# A nanobody against a bacterial thiamine-binding protein domain

A phenylalanine sits on a beta strand of this target, a bacterial thiamine-binding protein domain-containing protein, in a site made of strands, loops and a helix. All structures and binding effects described here come from computation, not from laboratory measurement.

Target sequence: MLVLFSTFPVDKGESLSSEVARVIQLIDDSGLNYQTTAMGTLIEGEWDQVMALVKQCHMALRQSSRRVYTRLTIDDREGAKDQLTGKVASIETRLGKGIRK

Starting nanobody: EVQLVESGGGLVQPGGSLRLSCAASDYISRFDLIGWYRQAPGKGREFVAAIVDEVVTEYADSVKGRFTISRDNSKNTVYLQMNSLRAEDTAVYYCAALRAFPGYSIYWGQGTQVTVSS

In silico complex, binder last:
Amino acid sequence: MLVLFSTFPVDKGESLSSEVARVIQLIDDSGLNYQTTAMGTLIEGEWDQVMALVKQCHMALRQSSRRVYTRLTIDDREGAKDQLTGKVASIETRLGKGIRK
Amino acid sequence: EVQLVESGGGLVQPGGSLRLSCAASDYISRFDLIGWYRQAPGKGREFVAAIVDEVVTEYADSVKGRFTISRDNSKNTVYLQMNSLRAEDTAVYYCAALRAFPGYSIYWGQGTQVTVSS
């Protein structure tokens, strides 16, 4: 399962960058395959693993913010494995050759 | 190299109105959050208002009901309508934009001065 994921607090000023850095650290610590792109963080994993990570990230921000915006796009295809490297590499190759990010 | 340019600041009497503009050098639809922040002399920057897409808005308690944030994607511009201005609103106002990807980047404008005095 591939998930395009973003989450950030809406009500933060100077602490915004530190709050979002916590999110990146949680994703990295999860051990799930992920890759940052111009459209968000792509995360690959099983349903329960990815959704648990999403909840963890969202709730971590909600500890210090009254409002958190979270966006998910889910691509769930039976039998798909190791999609992250193939799909993201193909997209980055086309974008990197002549299209502004 | 995203550039944000604020305009519309100035001197205004208490109770007056100003409209700030933040023009972006890239499509504003590519940012996850765009907001307004302000800094009075000798103080840190404080949150004023933020917009995600066209419908998710958040305001600091001190400006709710007086300030309205909006965006116009066709002009790559975010606005802050400031009504019922008070002396305490005197500050340099900064536009900032968050791109959560890649790597969570924050871009700041250079600021525009708003002065509210009788």
């Amino acid at each position: 399962m591939l998930v395009l994921f973003s989450t950030f607090p809406v009500d933060k000023g100077e602490s915004l960058s530190s709050e979002v850095a916590r999110v990146i650290q949680l994703i990295d610590d999860s051990g799930l395959n992920y890759q940052t792109t111009a459209m968000g963080t792509l995360i690959e994993g099983e349903w329960d693993q990815v959704m648990a990570l999403v909840k963890q990230c969202h709730m971590a921000l909600r500890q210090s913010s009254r409002r958190v915006y979270t966006r998910l796009t889910i691509d769930d295809r039976e039998g798909a494995k190791d999609q992250l490297t193939g799909k993201v590499a193909s997209i980055e190759t086309r974008l990197g050759k002549g299209i502004r990010k | 190299e995203v550039q944000l340019v604020e305009s519309g600041g100035g001197l205004v009497q208490p109770g007056g109105s100003l409209r700030l503009s933040c023009a972006a050098s890239d499509y504003i639809s590519r940012f996850d959050l765009i907001g307004w922040y302000r800094q009075a002399p000798g103080k840190g920057r404080e949150f004023v208002a933020a917009i995600v897409d066209e419908v998710v808005t958040e305001y600091a308690d001190s400006v709710k009901g007086r300030f309205t944030i909006s965006r116009d994607n066709s002009k790559n511009t975010v606005y802050l309508q400031m009504n019922s201005l008070r002396a305490e609103d005197t500050a340099v106002y900064y536009c900032a934009a968050l791109r959560a990807f890649p790597g969570y980047s924050i871009y700041w404008g250079q600021g525009t001065q708003v002065t509210v005095s009788s």

Residues are numbered sequentially along each chain, not by an antibody scheme. Substitutions are always in the nanobody, mostly in or beside its three binding loops, CDR1 to CDR3. Each design is built on and compared with the running best, at first the starting nanobody, which cannot be placed on the target with confidence.

## The three binding loops

Problem: If T57L in CDR2 and F101Y in CDR3 were adopted, would they be worth keeping for binding?

Solution: Not especially; predicted binding barely changes. One removes a hydroxyl group and the other adds one, but the placement stays uncertain, so no contacts can be compared. The start remains the running best.

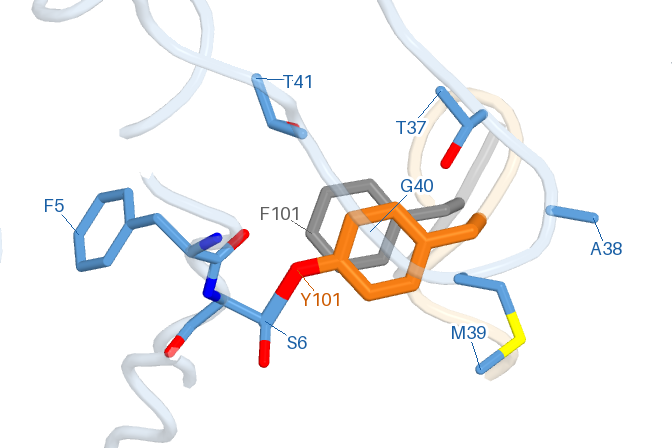
F101Y beside target T37 to T41, with the old side chain gray, the new one orange and target residues blue. The close-ups each come from a single predicted structure, whose polar contacts are dashed; the discussion ignores those that don't recur across predictions.

Problem: Consider D32Y in CDR1, V56P in CDR2 and Y104W in CDR3. Do they raise, lower or preserve predicted binding?

Solution: They lower it and are dropped. They remove a charge, constrain the backbone and enlarge a ring, respectively, but without a reliable pose the cause is unclear.

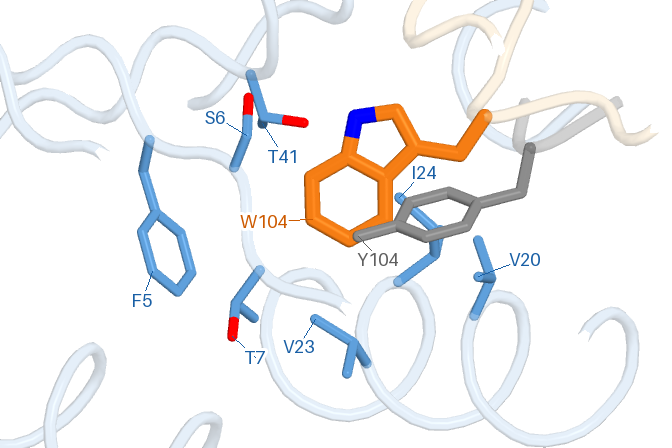
Y104W with target T7, V20, V23 and I24.

Problem: Is predicted binding preserved, improved or reduced following G103R and Y104L in CDR3?

Solution: Reduced, so neither is kept. A flexible glycine becomes long and positive, and its neighbor loses its ring and hydroxyl. Again there are no dependable contacts to explain the result.

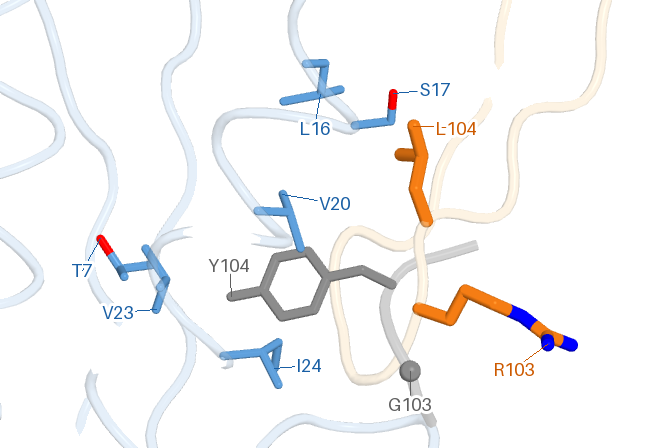
Y104L and G103R with target T7, L16, V20 and I24.

Problem: Would D53V and V56W in CDR2, with L98V in CDR3, be worth adopting?

Solution: No, modelled binding declines. CDR2 trades a charge for more hydrophobic bulk and position 98 shrinks, yet the pose is still unresolved. The start stays in place.

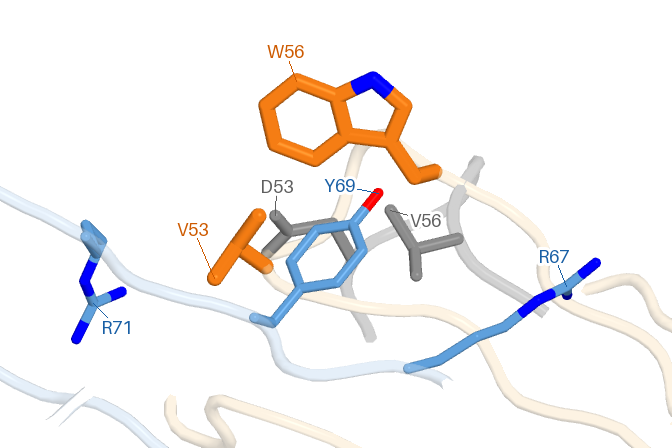
D53V and V56W with target R67, Y69 and R71.

Problem: Consider L33M in CDR1, E58D in CDR2 and P102G in CDR3. What do they do to predicted binding?

Solution: They raise it, and this becomes the running best. A confident pose appears, with M33 against target F8, V10 and L16. D58 rests on target V10 and R67 and forms salt bridges with the target's R66 and R67, while G102 grazes target T36 and T37.

Flexible methionine may mold to the hydrophobic patch, aspartate complements the arginines, and losing proline frees the CDR3 backbone. Their shares of the gain cannot be separated.

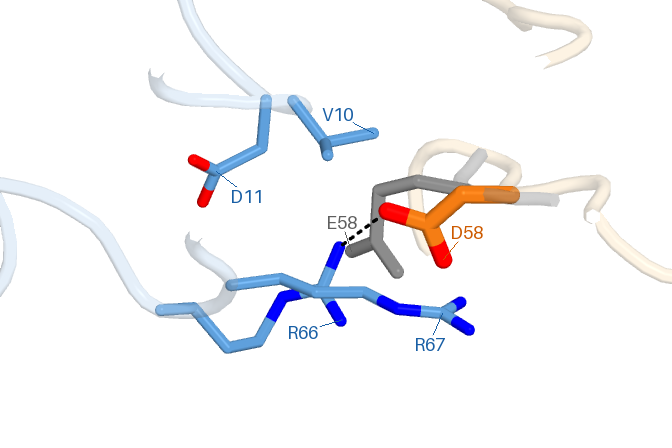
E58D with target V10, D11, R66 and R67.

## The strand face around target F8 and Y69

Problem: Is predicted binding preserved, improved or reduced following D32E in CDR1, V52G in CDR2 and L98G in CDR3?

Solution: Greatly reduced; the pose becomes uncertain and the design is dropped. In the running best, all three residues lean on target F8. V52 also covers target V10 and Y69, and D32 pairs with target R71. The two glycines probably strip away the ring's hydrophobic cover, while the longer acid may fit less well.

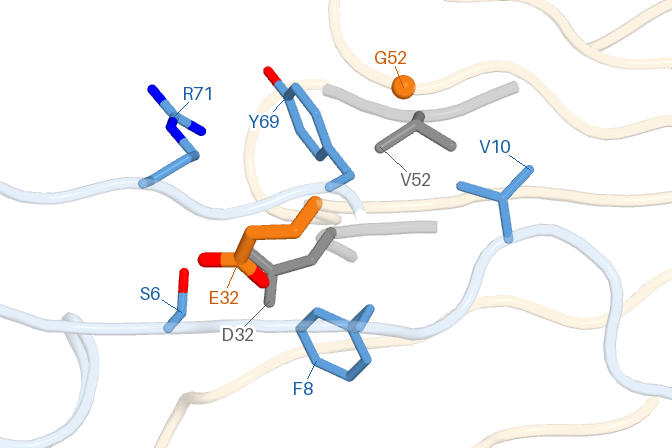
D32E and V52G with target F8, V10, Y69 and R71.

Problem: If V56L in CDR2 were adopted with F101G and G103L in CDR3, would they be worth keeping?

Solution: Yes, predicted binding improves, and they join the running best. V56 only brushed target R67 and Y69, whereas the longer L56 sits against Y69. F101 lay on target A38; G101 lightly skims target T37 to G40. Position 103 remains at the edge of target I24 and T36, and the binder's A100 now reaches target F8. Removing the ring may let CDR3 settle closer, though no substitution is tested alone.

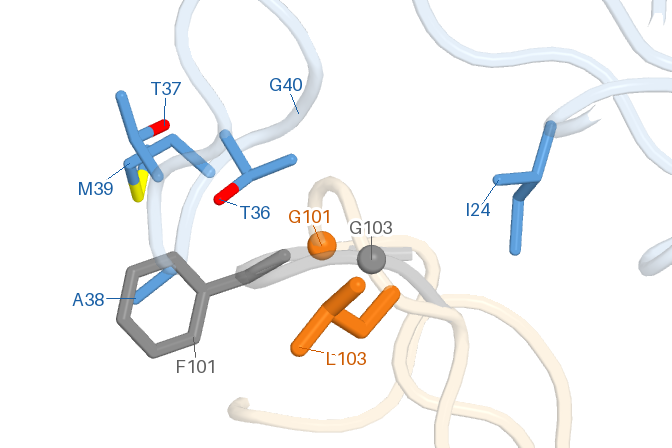
F101G and G103L with target I24 and T36 to G40.

Problem: Consider V52G and L56V in CDR2 with L103V in CDR3. Do they raise, lower or preserve predicted binding?

Solution: They lower it sharply and are discarded, with no trustworthy pose left. Shrinking V52 and L56 takes away side-chain bulk that lay against target Y69, while L103 had little contact to lose. Both designs containing V52G fare very poorly, suggesting that the valine fills an important space among target F8, V10 and Y69.

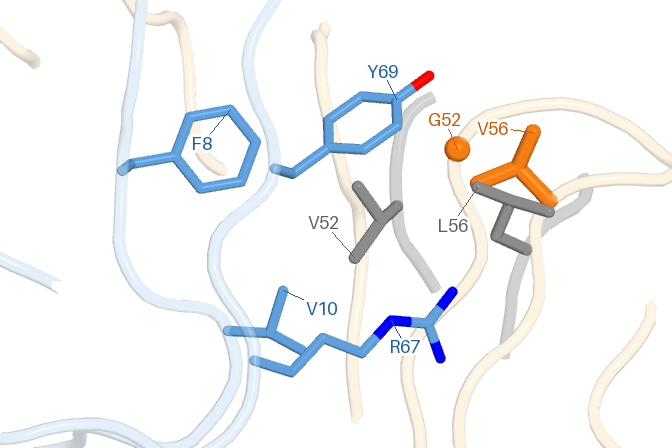
V52G and L56V with target F8, V10, R67 and Y69.

Problem: Is predicted binding preserved, improved or reduced following D53Y in CDR2 and G101F in CDR3?

Solution: Reduced by a wide margin, and the running best stands. D53 packs against target Y69, hydrogen-bonds to it and forms a salt bridge with target R71. Tyrosine cannot supply that charge, and F101 restores bulk beside the target's A38–M39 loop. Either could explain why the model no longer places the binder confidently.

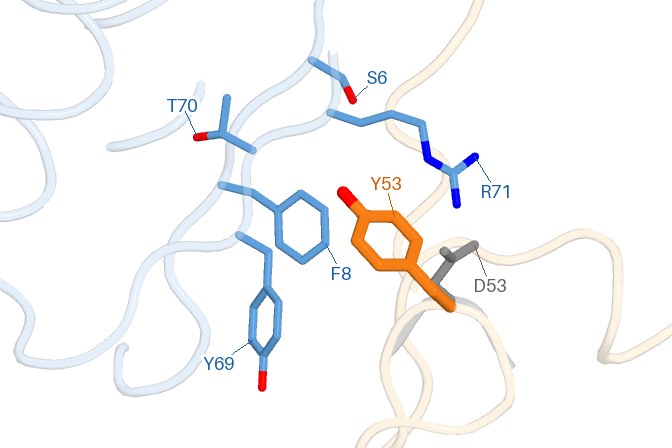
D53Y with target F8, Y69 and R71.

Problem: Would D53S in CDR2 and R99Y in CDR3 be worth keeping for binding?

Solution: No, computed binding declines. S53 retains the hydrogen bond and packing with target Y69 but loses the salt bridge to target R71. Position 99 has no lasting contact either way. Elsewhere, binder Y37 gains a hydrogen bond to the target's K12 backbone, and binder Y104 leaves target I24. The charge at 53 therefore seems useful, although R99Y could act indirectly.

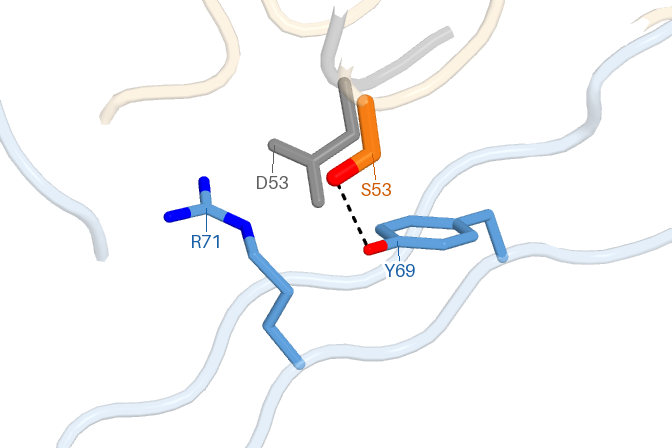
D53S with target Y69 and R71.

## CDR3 and the target's arginines

Problem: Consider L56I in CDR2 with G102D and Y104K in CDR3. Do they raise, lower or preserve predicted binding?

Solution: They lower it greatly and are not kept. I56 still meets target Y69, but CDR3 loses two holds. G102 made a backbone-to-backbone hydrogen bond with target T37, which D102 hardly reaches. Y104 lay against target T7, V20 and I24 and hydrogen-bonded to the T7 backbone; K104 makes no stable contact. A charged chain is probably a poor substitute for a ring on this largely hydrophobic surface.

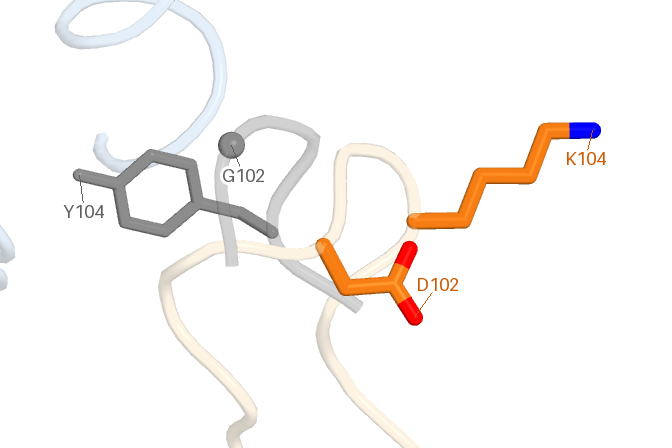
Y104K and G102D, with the old binder laid onto the new pose and no target residue near enough to draw.

Problem: Is predicted binding preserved, improved or reduced following D32G in CDR1 and G102M in CDR3?

Solution: Strongly reduced, so both are dropped. M102 keeps the backbone bond to target T37 and adds packing on target A38. G32, however, loses the salt bridge to target R71 and most of the contact with target F8. The contacts point to the missing aspartate, though a cost from replacing G102 cannot be excluded.

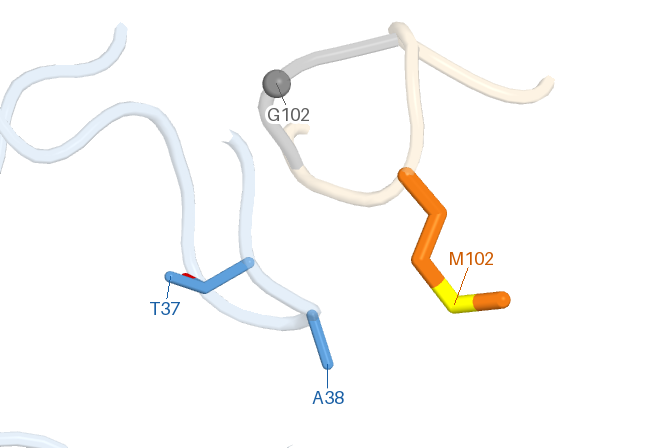
G102M with target T37 and A38, the old binder laid onto the new pose.

Problem: If D58Q in CDR2 were adopted with L103F and I106W in CDR3, would they be worth keeping?

Solution: No, predicted binding falls steeply and the placement becomes unreliable. Neutral glutamine cannot reproduce the salt bridges from D58 to target R66 and R67. Tryptophan may be too large where I106 fits against target L16 and S17 on the helix. L103 was only marginally engaged, and the effect of its replacement is unclear.

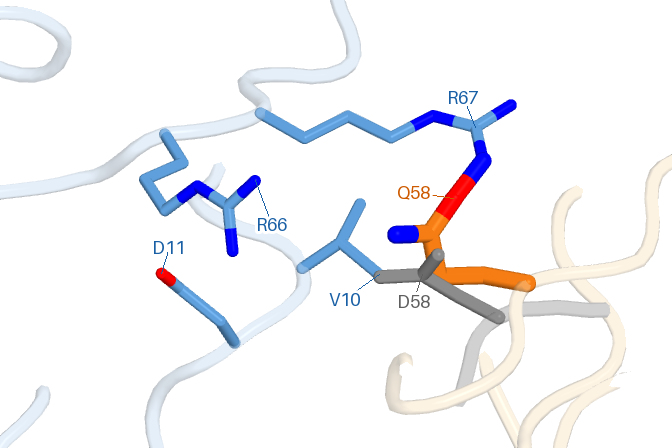
D58Q with target V10, D11, R66 and R67.

Problem: Consider V52K in CDR2 with R99K and L103P in CDR3. What happens to predicted binding?

Solution: It drops severely, no dependable pose remains, and the running best is unchanged. R99 and L103 offered little direct contact, but V52K puts a charge where valine nestled among target F8, V10 and Y69. That is the likeliest cause, though proline could also distort CDR3.

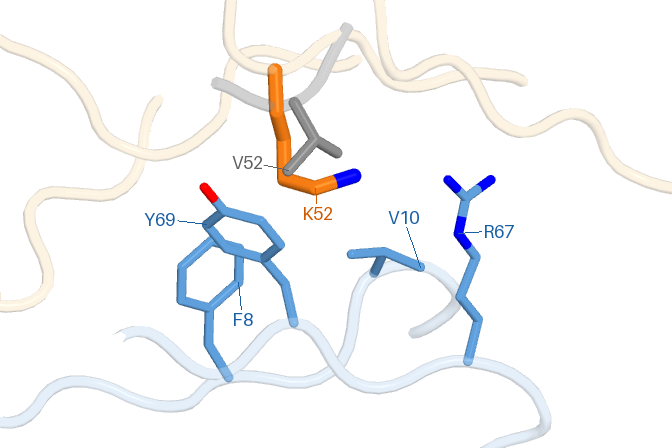
V52K with target F8, V10, R67 and Y69.

Problem: Is predicted binding preserved, improved or reduced following D58E in CDR2 and G101K in CDR3?

Solution: Reduced, and neither is carried forward. E58 keeps the packing on target V10 and R67 and the salt bridge to R67, but loses target R66, which binder D61 picks up. K101 lies more fully against target A38, M39 and G40 than glycine did, yet brings a positive charge near target R71. Repulsion and a less suitable acid length may both contribute.

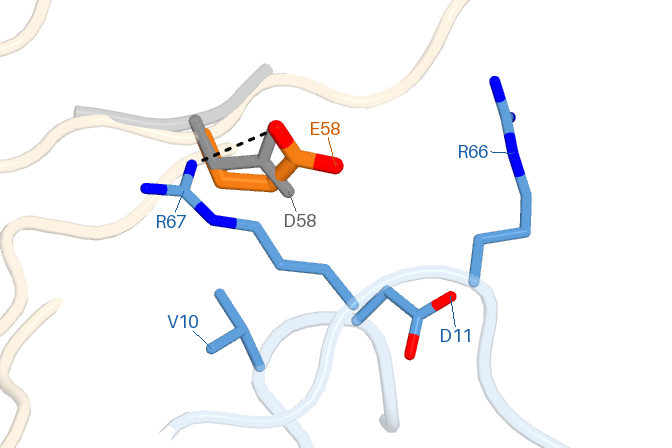
D58E with target V10, D11, R66 and R67.

Problem: Would E54N in CDR2 and L103E in CDR3 be worth keeping for binding?

Solution: Yes, predicted binding improves, and both enter the running best. Position 54 has no persistent target contact before or after, and E103, like leucine, only grazes target I24 and T36. Binder Y104 gains packing on target S6. A small shift in CDR3 is possible, but the substituted residues' own contacts do not explain the gain.

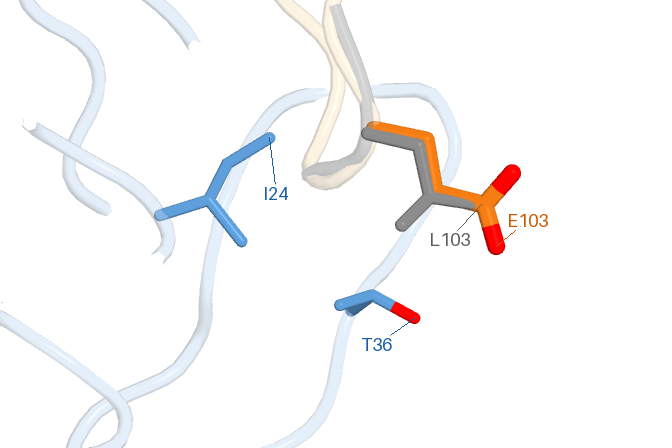
L103E with target I24 and T36.

## What the target wants from a binder

The best design overall carries L33M, E54N, V56L, E58D, F101G, P102G and G103E. Its predicted binding is far better than the start's, with moderate confidence in the interface.

Final sequence: EVQLVESGGGLVQPGGSLRLSCAASDYISRFDMIGWYRQAPGKGREFVAAIVDNVLTDYADSVKGRFTISRDNSKNTVYLQMNSLRAEDTAVYYCAALRAGGEYSIYWGQGTQVTVSS

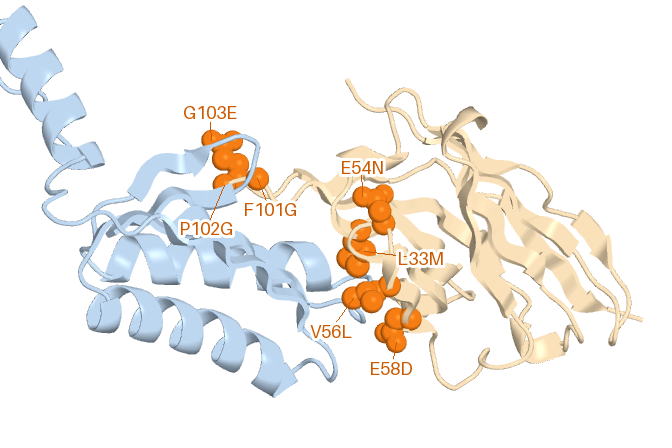
The final complex, target pale blue and binder pale orange, with side chains that differ from the start as orange spheres.

The predictions favor hydrophobic cover for target F8, V10 and Y69, shared among binder M33, V52, L56, L98 and A100. Around it they favor short acids: binder D32 and D53 for target R71, and D58 for target R66 and R67.

In CDR3 they favor glycines at 101 and 102, with the G102 backbone bonding to target T37 and G40. Binder Y104 supplies a ring for target V20 and I24 and a hydrogen bond to the T7 backbone, while I106 meets target L16 and S17. The unaltered framework also takes part, with binder Y37, R45 and F47 engaging the target's D11–E14 loop, including a salt bridge from R45 to E14.

Since substitutions always come in groups, lessons about single positions are inferences. The predictions argue against glycine or lysine at binder position 52, removing or lengthening the acids that face the arginines, placing positive charge near target R71, and replacing the binder's Y104.